# Side-chain swaps in a nanobody against a Microbulbifer DUF465 protein

The target was a DUF465 domain-containing protein from Microbulbifer.

Target sequence: MPSSHNISRHINISEAEIRALRLRLQTEITWLSRQVEDLQGADDAPDLSLVQTYREMIFSRRALLGRIPR

Starting nanobody, numbered sequentially along the chain: EVQLVESGGGLVQAGGSLRLSCAASGFKSEEKGDDWYRQAPGKQRVVVASILSDGSTAYSNSVKGRFTISRDNAKNTVYLQMNSLKPEDTAVYYCAALYLTGDNTTEVYWGQGTQVTVSS

A model of the two together, with the target as the first chain:
């Protein structure tokens, strides 16, 4: 039991890793959403393939964010 | 204070290559995406390439297959490898980082820009 407490500290690191991942996903969604807005607000014809790539990245991150425990 | 410093620009012949660097200082690394933008004379500044924390990348259609964005997290530096350069790639290139500070607060940091001139 006491020597297996080192394994328990890995579990606690896992909780911190989950919080960090949640923050990173939220940050990246915010960043990607800003890029989409900028592309769609430009006077030039928007780069539709880039917009779609960003939207796919947003979608995958939102899906992962919904699966992460709180 | 966060600073982004671009380097590696210059004059190059069409078909040539350049590698741009964007070194960040004073920045915590855990919370951002990184972009390269460019602004040609008389044009709006437009995104060229993005790299996210998981290493996934996105490219504008005009540079896909010719430019490669990469990041060295240990050096807090983002790179843009530009191959098969064309005169239409002539622009000032800027790196940008979105830093999420506090609840719902975002800040965009820009470098000073580095000139790339591609002669035909």
């Amino acid at each position: 039991m006491p020597s297996s407490h080192n394994i328990s500290r890995h579990i606690n690191i896992s909780e911190a890793e989950i919080r960090a991942l949640r923050l990173r996903l939220q940050t990246e969604i915010t960043w990607l959403s800003r890029q989409v807005e900028d592309l769609q607000g430009a006077d030039d014809a928007p780069d539709l393939s880039l917009v779609q790539t960003y939207r796919e990245m947003i979608f995958s991150r939102r899906a992962l964010l919904g699966r992460i425990p709180r | 204070e966060v600073q982004l410093v671009e380097s590696g620009g210059g004059l190059v012949q069409a078909g040539g290559s350049l590698r741009l660097s964007c070194a960040a200082s004073g920045f915590k690394s855990e919370e951002k995406g990184d972009d390269w933008y460019r602004q040609a004379p008389g044009k709006q500044r437009v995104v060229v390439a993005s790299i996210l924390s998981d290493g996934s990348t996105a490219y504008s259609n005009s540079v896909k297959g010719r430019f490669t964005i990469s990041r060295d997290n240990a050096k807090n530096t983002v790179y843009l490898q530009m191959n098969s350069l064309k005169p239409e790639d002539t622009a000032v290139y800027y790196c940008a980082a979105l830093y999420l500070t506090g609840d719902n607060t975002t800040e965009v940091y820009w470098g000073q820009g580095t000139q790339v001139t591609v002669s035909s």

All structures were computed, and every statement about binding rests on a predicted score for the interface rather than on a measurement.

## CDR2 and the neighbouring loops

Trial 1 made L52Y+T106M in the starting nanobody, and predicted binding was far weaker. Binder L52, in CDR2, had rested against target L32, whereas T106 in CDR3 had no stable partner. The variant could not be placed on the target with confidence. A tyrosine may have been too large for the space the leucine occupied, although the two swaps were not separated.

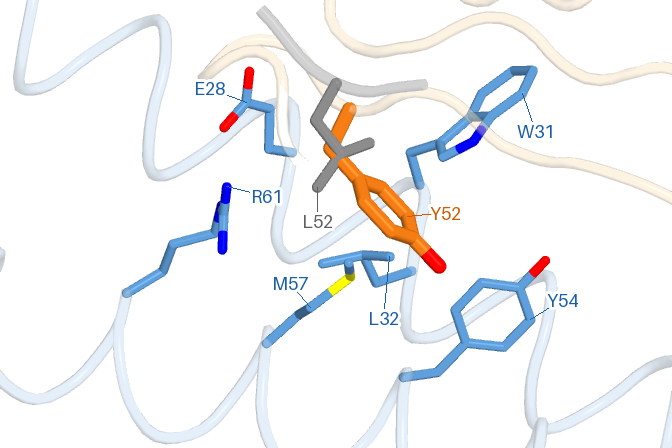
L52Y laid onto the earlier pose near target W31, L32, Y54 and M57, with the old side chain in gray, the new one in orange and target residues in blue. Only one of the repeated predictions is pictured each time, with dashes for its possible hydrogen bonds; the description keeps to bonds found in a majority of the models.

In trial 2, the CDR2 swaps S56Q+T57W left predicted binding about the same. Binder S56 had only grazed target M57 and R61, while the longer glutamine lay against M57 and hydrogen-bonded to R61. The tryptophan at binder position 57 merely brushed target T53 and M57, and binder L98 gained contact with target T27. The added contacts brought no net benefit, and the starting design remained the running best.

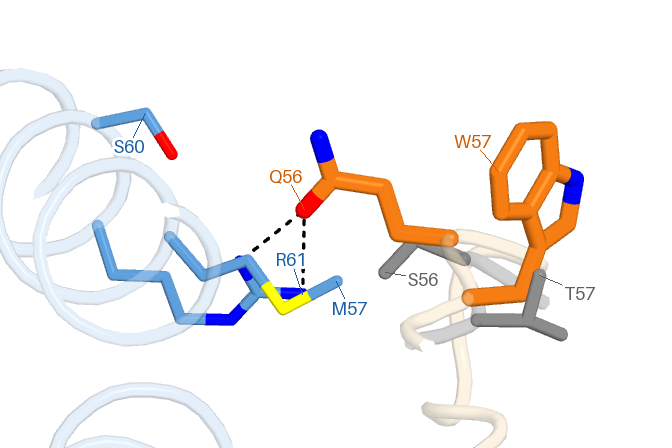
S56Q+T57W beside target M57, S60 and R61.

Trial 3, E31G+G33A+T106S, scored above the starting design and became the running best. None of the original residues, two in CDR1 and one in CDR3, had held a steady contact. Afterwards, binder G31 lightly touched target E28, as A33 did target W31 and S106 target T27. Elsewhere, binder L52 settled against target M57, and binder L98 against target T27. Removing a glutamate near the acidic E28 may have eased charge repulsion, but the gain could not be assigned to any one swap.

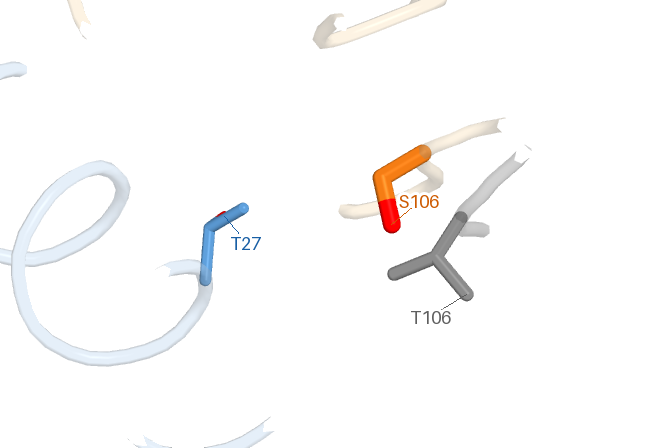
T106S next to target T27, with the old binder laid onto the new pose.

L52F+A97V, in trial 4, was predicted to impair binding and was not kept. In the running best, binder L52 sat among target E28, L32, M57 and R61. Phenylalanine kept these partners and also reached target W31, while CDR3 position 97 had no steady contact before or after. However, binder D35 lost its hydrogen bond to target Q35, and binder V108 no longer lay against W31. Either of the bulkier side chains could have disturbed the fit around that tryptophan.

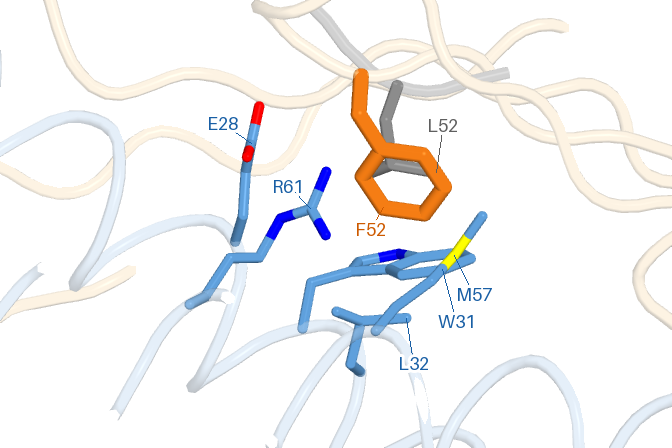
L52F among target E28, W31, L32, M57 and R61.

Trial 5 combined T57R+Y59H+N104I and scored about level with the running best, which was retained. In CDR2, binder position 57 still skimmed target T53 and M57, and position 59 still skimmed target L50. In CDR3, isoleucine met target L23 more loosely than N104 had. These positions appeared to lie at the rim of the interface, where exposure to solvent often lets side chains vary in charge and shape.

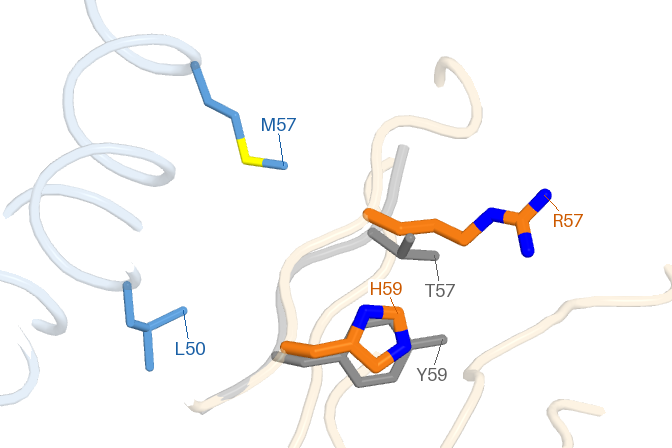
T57R+Y59H with target L50 and M57.

## The surface around target Y54 and M57

With L52Y+S56Y, trial 6 scored far below the running best. Binder L52 had been lodged among target E28, L32, M57 and R61, with S56 at the edge of the same patch, and the variant had no reliable binding mode. Since tyrosine at position 52 had given the same result with a different partner swap in trial 1, it was the likelier cause. Its rigid ring would need more room than leucine, and its hydroxyl would be costly to bury unpaired.

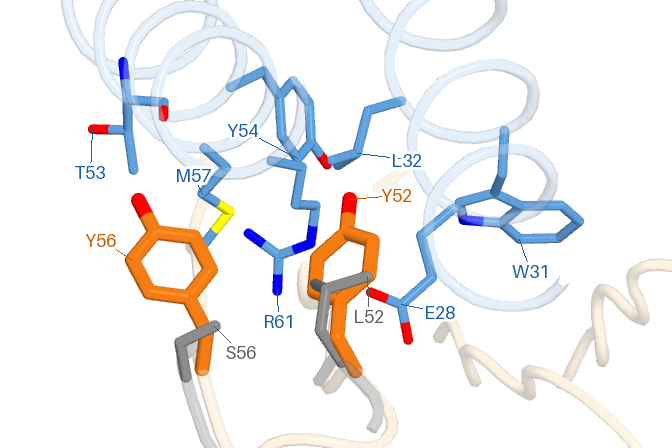
L52Y+S56Y laid onto the earlier pose, near target E28, L32, Y54, M57 and R61.

Trial 7 introduced S50W+A96Y, which was predicted to impair binding severely. Binder S50 in CDR2 had hydrogen-bonded to target Y54, and A96 in CDR3 had just reached target W31. No dependable complex emerged, and the swaps were dropped. Both put a large aromatic ring in place of a very small side chain, so crowding was a plausible cause, along with the loss of the serine hydroxyl.

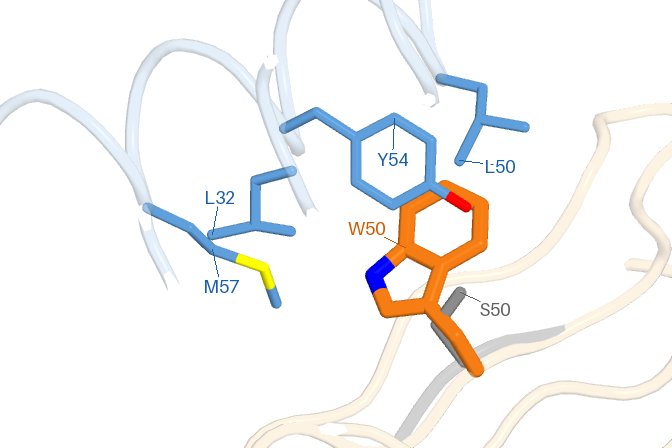
S50W laid onto the earlier pose, with target L32, L50, Y54 and M57.

## CDR1 and CDR3 along target L23 to E28

In trial 8, K32I+L100Q made predicted binding stronger, and both swaps passed into the running best. Binder K32 in CDR1 had lacked a steady partner, whereas isoleucine lay against target T27 and E28. In CDR3, L100 had contacted target L23 and T27, and glutamine kept only L23. The gain came even though binder D35 lost its hydrogen bonds to target W31 and Q35. The contacts suggested that a branched nonpolar side chain at position 32 suited this stretch of helix, but neither swap was tested alone.

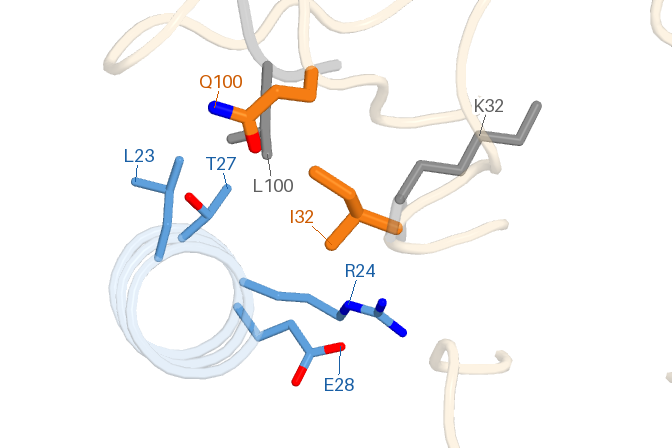
K32I+L100Q along target L23, R24, T27 and E28.

## Loop contacts across the target helices

The variant in trial 9, S50Y+Y59F+S106R, was far inferior by the score and was discarded. Binder S50 had supplied the hydrogen bond to target Y54, while Y59 and S106 had made only glancing contact with target L50 and T27, respectively. The variant's placement was too uncertain to give new contacts. Taken with trial 7, the result suggested that position 50 had little room for an aromatic ring.

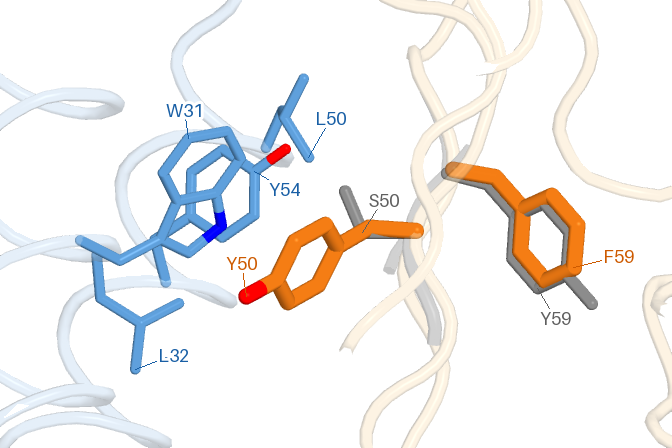
S50Y+Y59F laid onto the earlier pose, beside target W31, L32, L50 and Y54.

After L52G+S56R in trial 10, predicted binding was much weaker. In the running best, binder L52 lay against target E28, M57 and R61, and S56 now hydrogen-bonded to R61. The variant found no trustworthy position on the target. Glycine removed the nonpolar side chain altogether, and arginine put a positive charge near target R61, so either lost packing or repulsion could have been responsible.

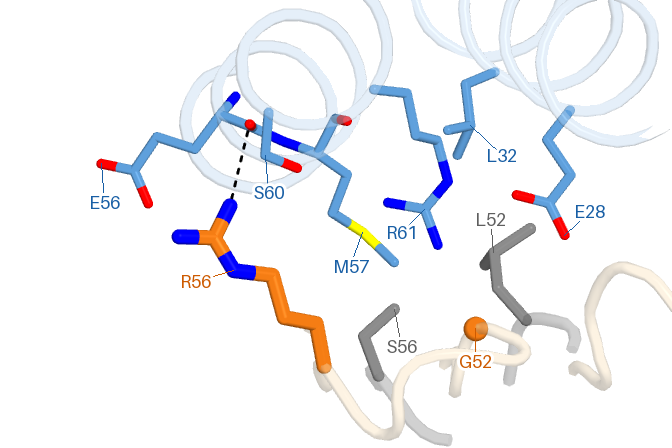
L52G+S56R with target E28, L32, E56, M57, S60 and R61.

Trial 11, I32K+L98N+V108T, scored below the running best. The restored lysine only grazed target E28, where isoleucine had rested on both T27 and E28. Binder N98 still met target W31, but offered the ring a polar amide in place of leucine, and T108 lost the light contact that valine had made there. New contacts from the backbone of binder S53 to target E28, from A58 to target M57 and from Q100 to target T27 did not compensate. All three swaps raised polarity, so poorer nonpolar packing was a reasonable explanation.

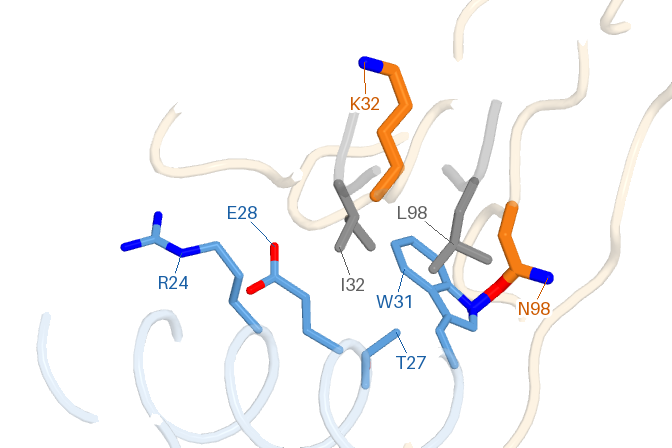
I32K+L98N near target R24, T27, E28 and W31.

Trial 12 changed three adjacent CDR2 residues, T57N+A58T+Y59L, and was predicted to impair binding greatly. Binder A58 had fitted against target T53 and Y54, flanked by light contacts from T57 and Y59. The variant was modelled in a different pose, with a backbone hydrogen bond between N57 and target R67, T58 against target A63 and L64, and L59 without a stable partner. Because positions 57 and 59 had tolerated other swaps, a poor fit of the branched threonine in the original site was one possible cause. The running best was unchanged.

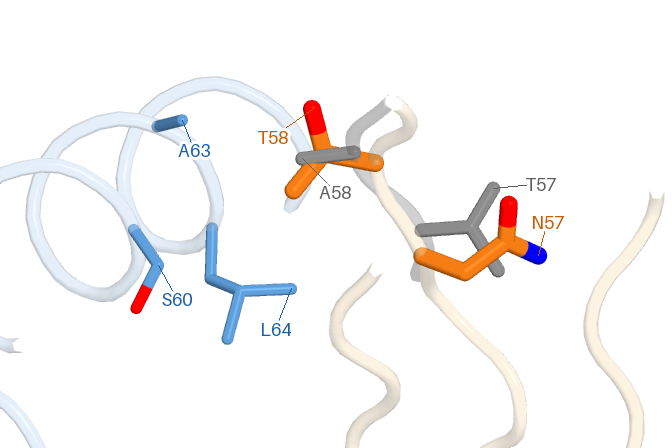
T57N+A58T near target S60, A63 and L64, with the old binder laid onto the new pose.

## The patch spanning target R24, E28 and R61

Trial 13 made I32Q+L52N+S53K and scored far below the running best. Binder I32 and L52 had both leaned on target E28, while S53 in CDR2 had hydrogen-bonded to it and rested against target R24. The variant gave no credible complex. Two nonpolar side chains had become amides, and the lysine, though complementary in charge to E28, may have been too long or too close to R24. These effects could not be told apart.

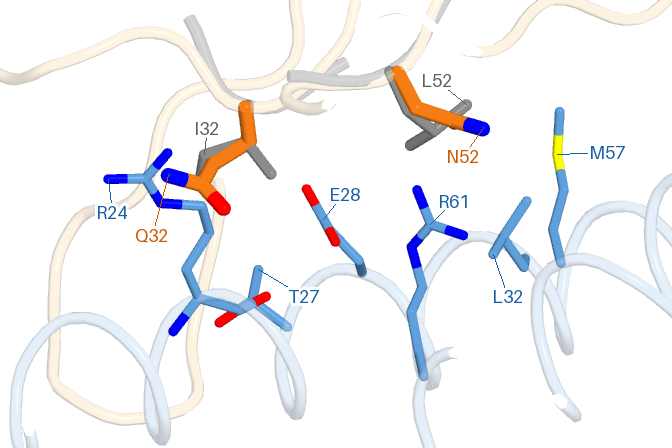
I32Q+L52N laid onto the earlier pose, with target T27, E28, L32, M57 and R61.

For L52K+A58T+S106M, in trial 14, predicted binding was far weaker, and the bound arrangement was unresolved. Binder L52 had contacted target E28, M57 and R61, so a lysine there would probably have had to bury its charge near an arginine. A58T again enlarged the small residue facing target T53 and Y54, and may have added to the loss. Binder S106 had only skimmed target T27, which made its swap a less likely cause.

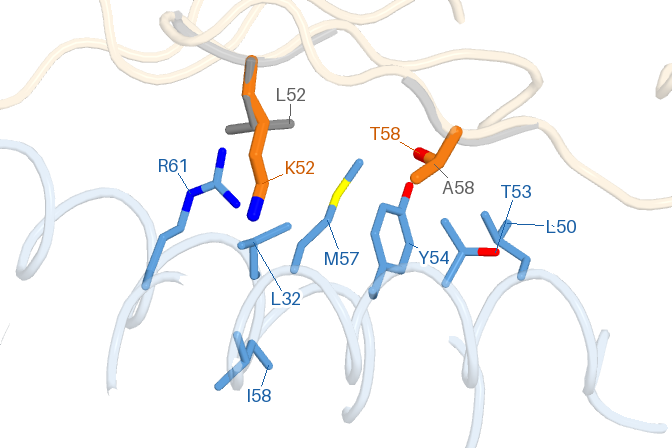
L52K+A58T laid onto the earlier pose, among target L32, T53, Y54, M57 and R61.

In trial 15, L52D+Y59F proved far inferior by the score and yielded no reliable pose. Y59F removed only a hydroxyl from a residue that had scarcely reached target L50, so the aspartate was the more probable cause. It might have paired with target R61, but it would also have faced the like charge of target E28 and given up leucine's nonpolar contact with target M57.

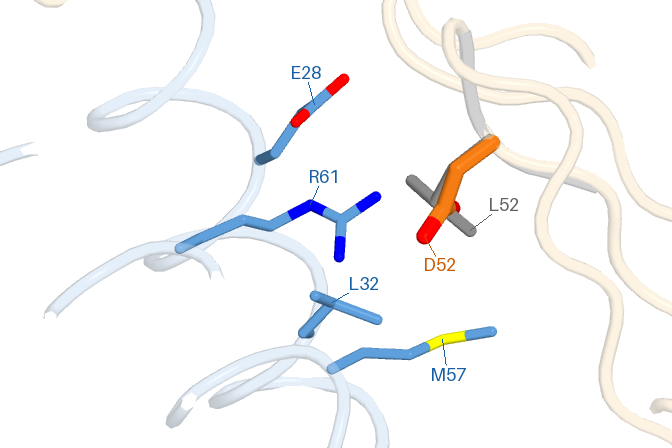
L52D laid onto the earlier pose, with target E28, L32, M57 and R61.

Trial 16, I32L+S53F+S106P, was predicted to impair binding and was not carried forward. Leucine at binder position 32 contacted target R24 and T27, where isoleucine had contacted T27 and E28. Binder F53 stayed against R24 but could not keep the serine's hydrogen bond to E28, and P106 made firmer contact with target T27. The weaker hold on E28 was a plausible reason for the decline, although no swap was isolated.

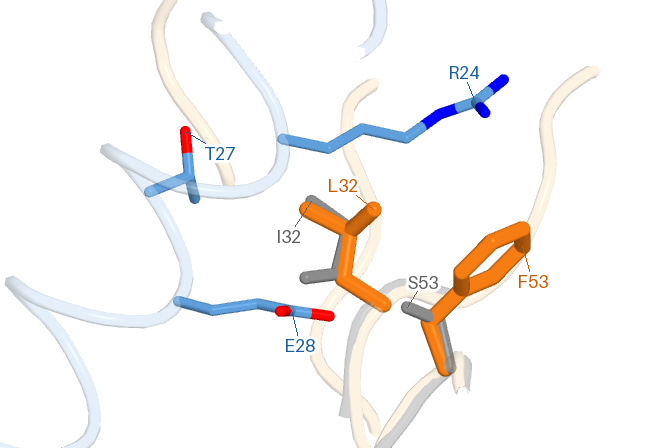
I32L+S53F beside target R24, T27 and E28.

## The whole interface

The best design overall came from trial 8 and differed from the start by E31G+K32I+G33A+L100Q+T106S. It scored far above the starting nanobody, and its interface was predicted with moderate confidence.

Final sequence: EVQLVESGGGLVQAGGSLRLSCAASGFKSEGIADDWYRQAPGKQRVVVASILSDGSTAYSNSVKGRFTISRDNAKNTVYLQMNSLKPEDTAVYYCAALYQTGDNTSEVYWGQGTQVTVSS

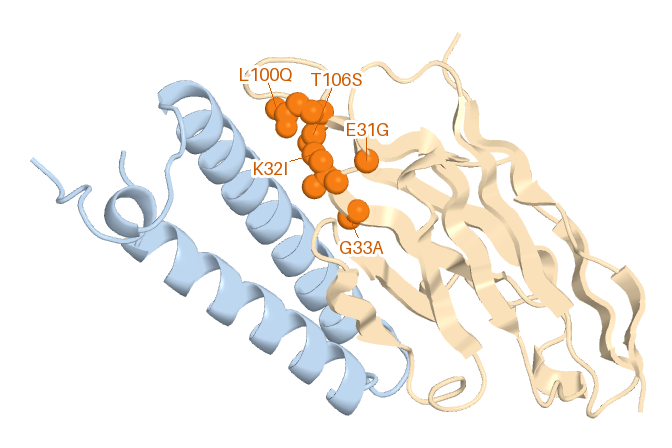
The whole final complex, with the target in pale blue, the binder in pale orange and the side chains that differ from the start as orange spheres.

The predictions favored a closely fitted CDR2, with leucine at binder position 52 against target E28, M57 and R61. Small residues completed that fit: binder S50 hydrogen-bonded to target Y54, S53 hydrogen-bonded to target E28, and A58 lay against target T53 and Y54. Target R61 was also held by a salt bridge from binder D54 and a hydrogen bond from S56. In the framework, Y37 hydrogen-bonded to target Q35 and N61 made a backbone hydrogen bond with target D47, although these two residues, like D54, were never varied.

Outside CDR2, the favored design set isoleucine at binder position 32 against target T27 and E28, and Q100 against target L23. It covered target W31 with A33, D35 and the nonpolar L98, and carried no acidic side chain at binder position 31. Binder positions 56, 57, 59 and 104 tolerated some changes without gain.

The predictions disfavored aromatic, polar or charged residues and glycine at binder position 52, aromatic rings at 50 and 53, threonine at 58, and polar replacements for I32 and L98. Because every trial combined swaps, these preferences remain inferences, best supported at position 52, where every variant lacking the leucine scored below the running best.